How do you grip a helical surface that offers mostly small nonpolar side chains, with polar and charged groups scattered around them? That is the problem at this site on a dihydrodipicolinate synthase family protein from the Terrabacteria group, and the binder here is a 64-residue minibinder. The structures and binding effects below all come from computation, and none has been measured.

Target: MENPQFICPTVTAFDNNLNIDAATNRQLWDRLITGGVDGILVAGSIGEFFALAYEQKLELIKLAAQHINGRVELLAGTGMNSLPETIKLSNAALEAGADAVALITPYYFTLGEEALFDYYAACAQAINGKILLYNFPARTGNDIGPELLRRLVDEFPNIVGIKDTVTELSHTRALIQAVRPRHPDFRFLAGFDENFYYTLLSGGNGAISGLANVYPEVTAAWVRAAREGNAATLERMQELMNHLANIYTIAPVFVPVIKEAIRQRGVALSTVCRATPTGLTAAEKDAVTALLARADELIAATDLPSTGIPALPSTDL

Starting binder: MRRRIERLLRDVDNFGDRDGNRWIRQALRILRRRARNPSRSGRRAIRFVLRLLEDEMRAHGIIA

Backbone model:
């Protein structure tokens, strides 16, 4: 598959009581869609899935499915510590209108390959819809390697893609090599923004990553440059994304940093999180300001001629 | 395997109309469909999920 994509793992907006803020979330999703993202993942890591109860996740997923209403692909993060609750939430999410569920590996104990296989086999058999696997070894202590992925994809046709959140490009490349020959439509999506272009060059499909929250129009332009084969624009976009990737190191928990960056871009968004009670320091907010100011300079410098291929209409612009 | 699933579906239906058991019925129906011609590993996975669902049903008093 040669259709590149950039999916946004959106933040979750909360009100002052830490309840889901329906109006603000709808505004954020509209901003992403208008900005040209190829899809939205709700209740991912940036969406604070690990800090939401079952009913809050289902509330968020239903709200998203109703509001997005098929304008872009909707993925729902439905992995929970309890396998019965993972099954329950996944089927509820698909019934509510999510196009697929994203299932992070178990994230408490480090498991062996056979235990991970058995876990995902149970999910695949009990869930009536499309599953994207979600690999994030730095957070979970578990890794989906190429042999495990090949076995799962060969066996379970409703496992249709993977978000691979690793720093090593060779990891994602090995997954692609193990699976692509037998499964040409399987989706390989980088979990880090800066790996988007290299993932495409390796035969992958793009990214599900957090900078689309801040600059959805830039990630959409990056997809267009990839589709058009505009090497000069791709290189300049890579420079920009390498700069913006520093957003993840400004504070110990990056979720409030992402929310602050969105706020500084002019969105009426509270930065409160369920993931941490700790707010950003003045120095951390200043670091966000400096990051965005430099990004805006780089964006202005990337005004390159298109190669003349208009954006593909999904159904019609 | 399908006989076991069908028995559990009858147990859920006989238990009555409660919000809490709709997801269990749905999961059992999915497993019934998947049990038509499973691979070896697929069959093992179905058996594992059935054990989980039976435990849920016991916890809710649907079965003994």
């Amino acid at each position: 598959m040669e259709n590149p994509q950039f999916i946004c793992p959106t933040v979750t907006a909360f009100d002052n009581n830490l309840n889901i803020d329906a109006a603000t979330n709808r505004q954020l999703w509209d901003r992403l869609i208008t900005g040209g993202v190829d899809g939205i993942l709700v209740a991912g890591s940036i969406g604070e899935f690990f800090a939401l109860a079952y009913e809050q996740k289902l509330e968020l997923i239903k709200l998203a499915a109703q509001h997005i209403n098929g304008r872009v692909e909707l993925l729902a993060g439905t992995g929970m510590n309890s396998l019965p609750e993972t099954i329950k939430l996944s089927n509820a999410a698909l019934e509510a209108g999510a196009d697929a569920v994203a299932l992070i590996t178990p994230y408490y104990f480090t498991l062996g390959e056979e235990a991970l296989f058995d876990y995902y086999a149970a999910c695949a058999q009990a869930i009536n819809g499309k599953i994207l696997l979600y690999n994030f070894p730095a957070r979970t202590g578990n890794d989906i390697g190429p042999e495990l992925l090949r076995r799962l994809v060969d066996e379970f046709p409703n496992i249709v893609g993977i978000k691979d959140t690793v720093t090593e490009l060779s990891h994602t490349r090995a997954l692609i090599q193990a699976v692509r020959p037998r499964h040409p439509d399987f989706r390989f999506l980088a979990g880090f923004d800066e790996n988007f272009y290299y993932t495409l060059l390796s035969g992958g499909n793009g990214a599900i990553s957090g900078l689309a929250n801040v600059y959805p129009e830039v990630t959409a332009a990056w997809v267009r440059a990839a589709r058009e084969g505009n090497a000069a624009t791709l290189e300049r976009m890579q420079e920009l994304m390498n700069h913006l990737a520093n957003i993840y190191t400004i504070a110990p928990v990056f979720v409030p940093v992402i929310k602050e960056a969105i706020r500084q871009r002019g969105v009426a968004l509270s930065t409160v999180c369920r993931a941490t009670p700790t707010g950003l320091t003045a120095a951390e907010k200043d670091a966000v300001t400096a990051l965005l100011a430099r990004a805006d300079e780089l964006i202005a410098a990337t005004d390159l001629p298109s190669t003349g291929i208009p954006a593909l209409p999904s159904t019609d612009l | 395997m399908r006989r076991r699933i069908e028995r559990l579906l009858r147990d859920v239906d006989n238990f009555g109309d409660r919000d809490g058991n709709r997801w269990i019925r749905q999961a059992l129906r999915i497993l019934r469909r998947r049990a038509r011609n499973p691979s070896r590993s697929g069959r093992r996975a179905i058996r594992f999920v059935l054990r989980l669902l039976e435990d849920e049903m016991r916890a809710h008093g649907i079965i003994a």

The binder presents its second and third helices to the target. Each mutant is compared with the reference, meaning the best design so far, which is initially the starting sequence.

I30H, in helix 2, gives a large predicted loss. Binder Ile30 rests against target Ala126 and Asn128, where a helix runs into a loop. With histidine, the calculation cannot place the binder reliably, so there are no new contacts to read. A polar, flat ring is plausibly a poor substitute for branched hydrocarbon against an alanine methyl group.

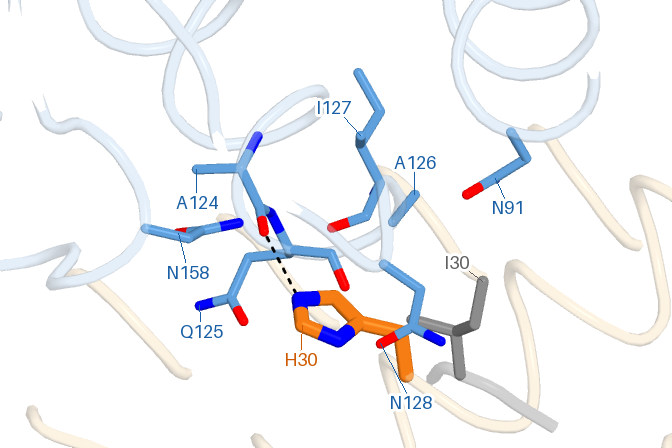
I30H near target Ala126 and Asn128, with the old side chain in gray, the new one in orange and target residues in blue. Only one of the repeated predictions is pictured each time, with dashes for its possible hydrogen bonds; the text goes by what most predictions agree on, which may be fewer bonds.

L52W, in helix 3, is strongly disfavored by the calculation. Binder Leu52 lies against target Leu83 and Pro84, while the tryptophan mutant has no dependable binding mode. The likely difficulty is finding room for an indole where the two helices approach each other.

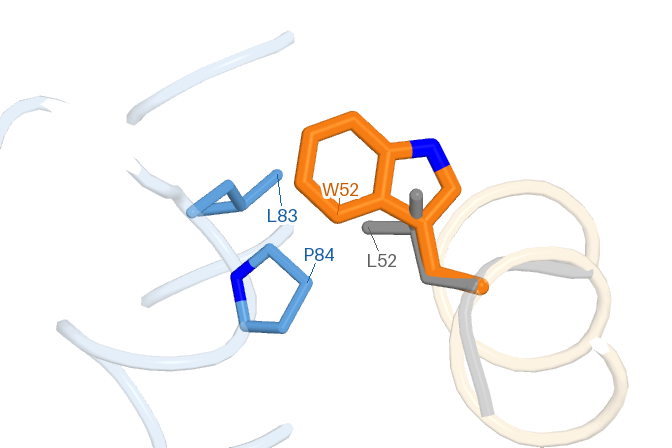
L52W beside target Leu83 and Pro84.

R33E with L52A produces a predicted gain and becomes the reference. Binder Arg33 in helix 2 hydrogen-bonds to target Asn128, whereas glutamate finds no lasting partner. Ala52 only grazes target Pro84, and binder Arg34 also loses its hydrogen bond to the backbone of target Ala124. These lost contacts do not explain the gain, and neither change is tested alone. Alongside the tryptophan result, though, it is consistent with limited space at position 52.

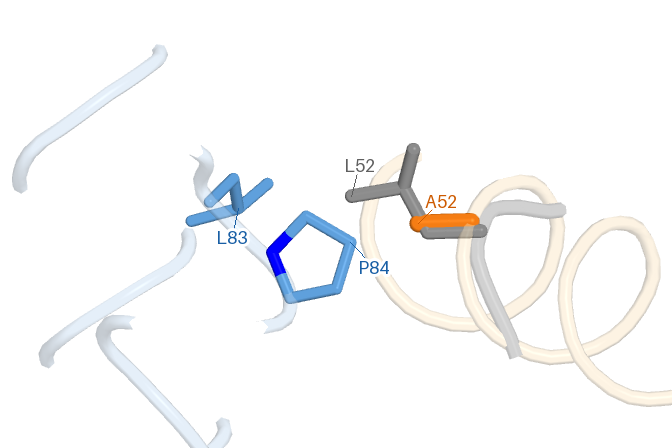
L52A beside target Leu83 and Pro84.

Combining R22Q in helix 2 with E56R in helix 3 leads to a predicted loss. Binder Arg22 forms a salt bridge with target Glu95, and neutral glutamine keeps no regular contact. Binder Glu56 leans on target Pro84, while arginine merely brushes Pro84 and Glu85. The bond from binder Arg34 to target Ala124 returns without rescuing the pair. Losing the salt bridge is a reasonable suspect, but either change could be responsible.

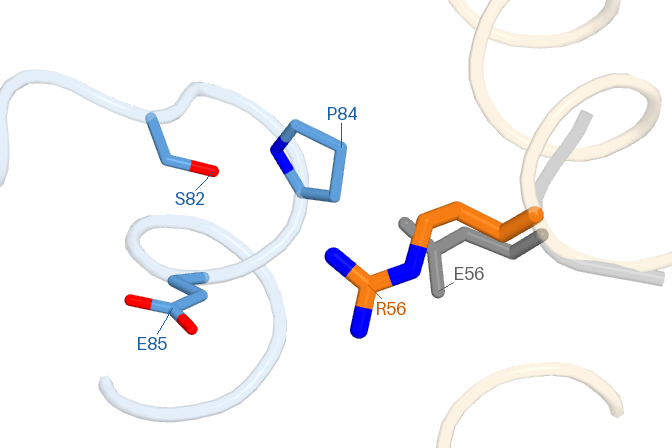
E56R near target Ser82, Pro84 and Glu85.

For F48I, in helix 3, the result is a large predicted gain, and the change joins R33E and L52A in the reference. Binder Phe48 contacts target Asp118; isoleucine keeps that contact and adds Ala122. As a single change, it earns the credit. A compact, branched side chain probably fits this alanine-rich helix face more closely than a rigid aromatic ring does.

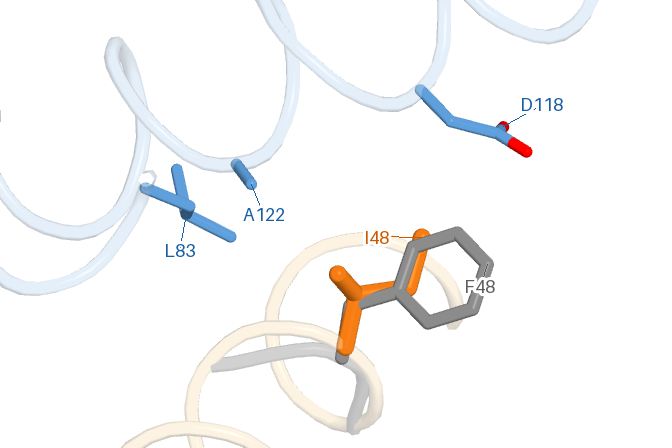
F48I among target Leu83, Asp118 and Ala122.

E6Q plus S41K brings a large predicted loss. Binder Glu6, in helix 1, has no persistent target contact, while Ser41, near the start of helix 3, sits against target Phe117 and Glu155. The mutant cannot be positioned with confidence. Lysine might look attractive beside a glutamate, but its length may crowd a spot that serine fits. A contribution from E6Q cannot be excluded.

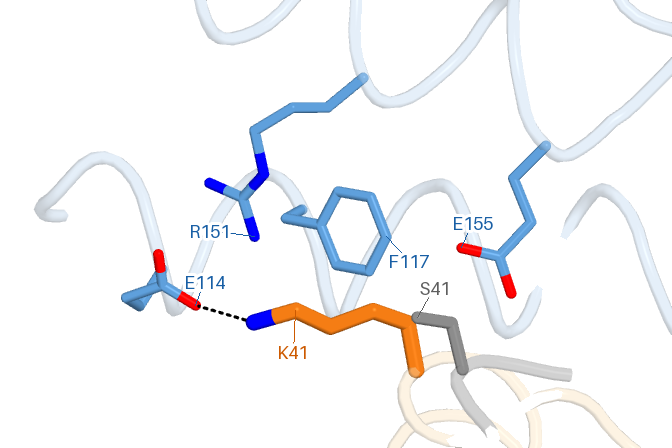
S41K with target Glu114, Phe117, Arg151 and Glu155.

L50A, in helix 3, is disfavored by the calculation. Neither leucine nor alanine here engages the target consistently, yet contacts disappear from helix 2: binder Leu31 leaves target Gln125 and Ala126, and binder Arg34 loses its bond to the Gln125 backbone. This suggests that Leu50 supports the interface indirectly, by holding the binder's helices in position.

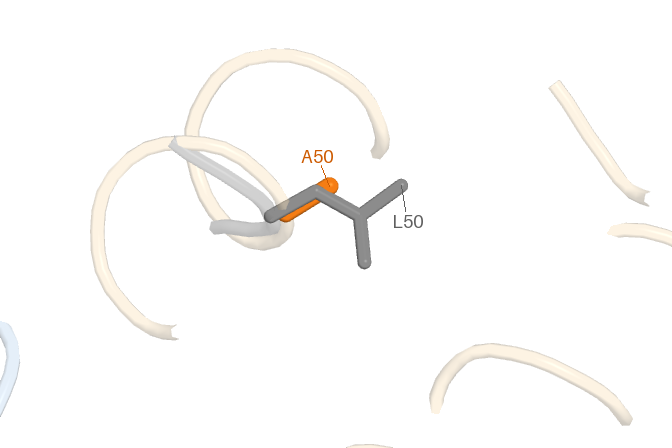
L50A, with no target residue near enough to be drawn.

Making L31S and I46Q together, in helices 2 and 3 respectively, results in a predicted loss. Binder Leu31 covers target Gln125 and Ala126, and binder Ile46 also presses on Gln125. Both polar replacements hardly reach that glutamine, and binder Val49 loses target Ile87. New contacts from binder Gln26, Ile30 and Arg34 to target Asn91, Ile127 and the Ala124 backbone, respectively, do not compensate. Glutamine has methylene groups as well as an amide, and Gln125 seems to prefer nonpolar neighbors at these positions.

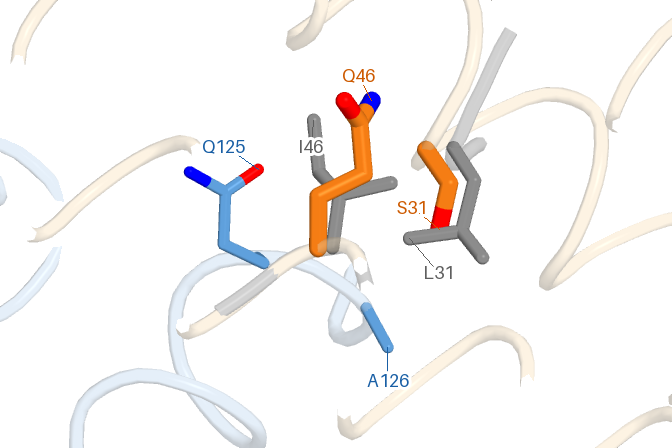
L31S and I46Q around target Gln125 and Ala126.

The mutant carrying R34H and V49W is heavily disfavored by the calculation. Binder Arg34, in helix 2, lies along target Gln125 and hydrogen-bonds to the backbone of Gln125 and Ile127. Binder Val49, in helix 3, nestles among target Ile87, Ala122 and Ala126. No trustworthy complex emerges for the mutant. Histidine lacks arginine's reach and tryptophan may overfill the valine's space, so either could account for it.

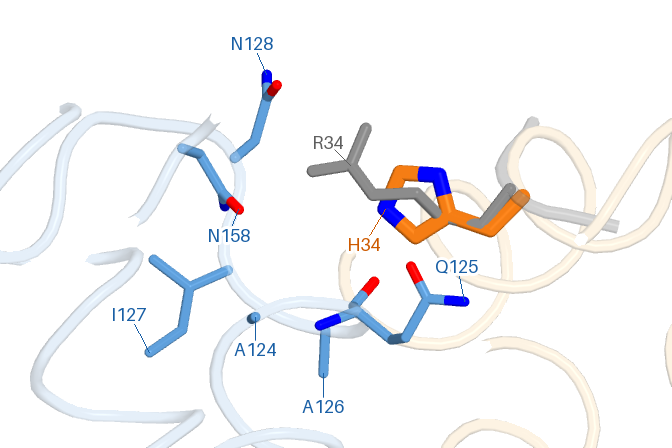
R34H, laid onto the earlier design's pose, near target Ala124, Gln125 and Ile127.

L31I with R44K leaves predicted binding about the same, so the reference stays. In helix 3, lysine preserves the salt bridge that binder Arg44 makes with target Asp118. Binder Ile31 keeps target Ala126 but gives up Gln125, while binder Arg34 regains the Ala124 backbone. Both changes conserve the side chain's basic character, which probably explains the tolerance.

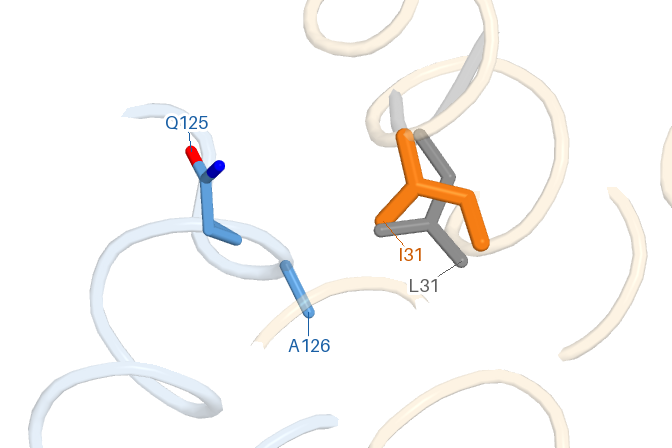
L31I next to target Gln125 and Ala126.

Pairing R34T with S41Y causes a large predicted loss. The reference's contacts at both positions, from Arg34 to target Gln125 and Ile127 and from Ser41 to target Phe117 and Glu155, cannot be followed into the mutant because its placement is uncertain. Threonine is probably too short for those backbone bonds, and tyrosine may be too bulky. Both positions have now featured in two large losses, though never alone.

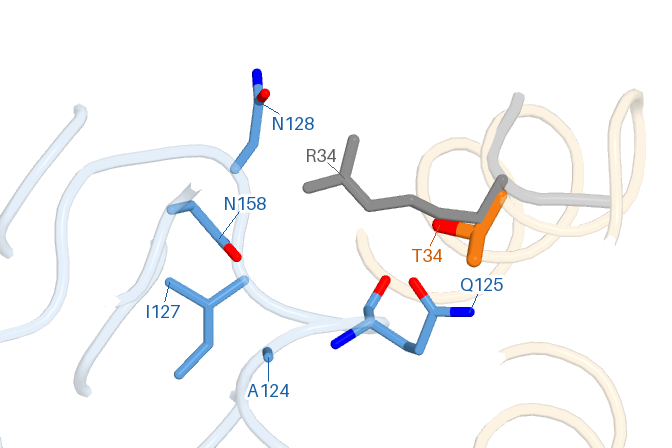
R34T, laid onto the earlier design's pose, near target Gln125, Ile127 and Asn128.

On its own, L31I makes essentially no predicted difference and is not kept. Again isoleucine retains target Ala126 without Gln125, and binder Arg34 picks up the Ala124 backbone; this time binder Val49 also loses target Ile87. Position 31 apparently accepts either aliphatic isomer, which suggests that R44K is close to neutral too.

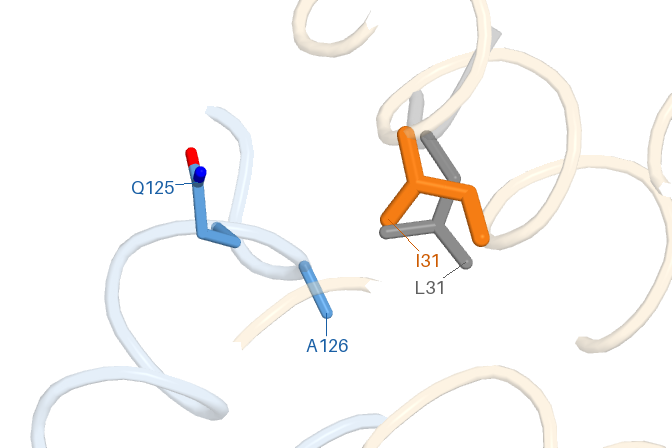
L31I as a single change, beside target Gln125 and Ala126.

N37T, in the loop between helices 2 and 3, comes out about level in the calculation, leaving the reference unchanged. Neither asparagine nor threonine holds a contact with the target, and the loop seems to accommodate both small polar residues.

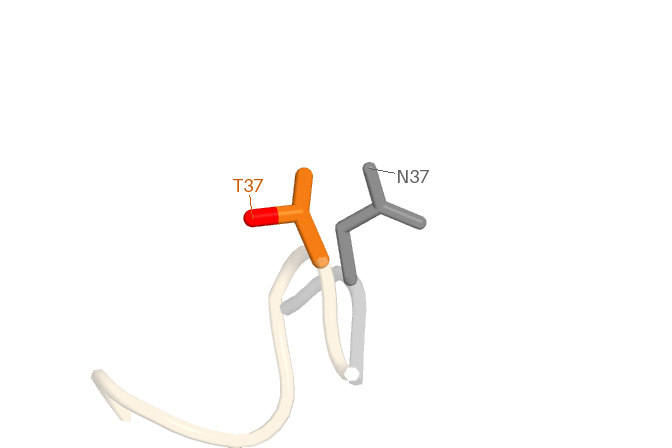
N37T, with no target residue close enough to show.

A27V together with S41A is favored by the calculation, and both are kept. In helix 2, binder Ala27 scarcely meets target Ile87, whereas valine settles against both Ile87 and Ala126. Binder Leu31 meanwhile gives up Ala126. Binder Ala41 retains serine's contacts with target Phe117 and Glu155. Valine plausibly fills a gap, while alanine, unlike lysine or tyrosine, keeps position 41 small. Their separate contributions are unknown.

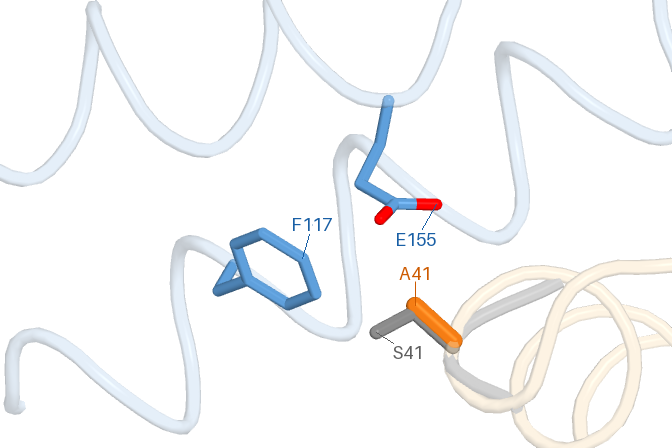
S41A against target Phe117 and Glu155.

That mutant is the best design overall. It carries A27V, R33E, S41A, F48I and L52A, with a large predicted gain over the start and a confidently modelled interface.

Final binder: MRRRIERLLRDVDNFGDRDGNRWIRQVLRILRERARNPSRAGRRAIRIVLRALEDEMRAHGIIA

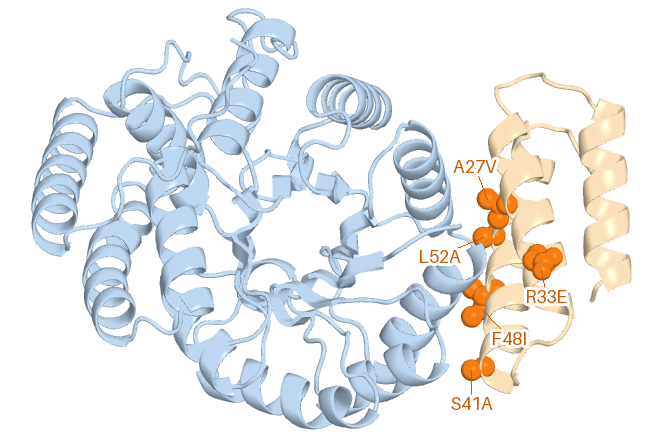
The final complex, with the target in pale blue, the binder in pale orange and side chains that differ from the start as orange spheres.

For this target, the predictions favor compact aliphatic side chains at the center: binder Val27, Ile30, Ile48 and Val49 over the patch formed by target Ile87, Ala122 and Ala126. The evidence is cleanest for the two isoleucines. Target Gln125 is surrounded by nonpolar binder Leu31, Ala45 and Ile46, with hydrogen bonds from the Gly42 backbone and the long Arg34 side chain, and Leu50 appears to brace this arrangement.

Around the edge, the favored design sets positive charges at binder positions 22 and 44 opposite target Glu95 and Asp118. Binder Trp23 covers target Pro84 and Lys88, and binder Ser39 bonds to target Glu155, though neither is varied here. The predictions favor small residues at binder positions 41 and 52, and argue against histidine at 30 or trimming Leu50. With less certainty, since those changes come in pairs, they also discourage polar residues at 31 and 46, bulk at 49 and shortening Arg34.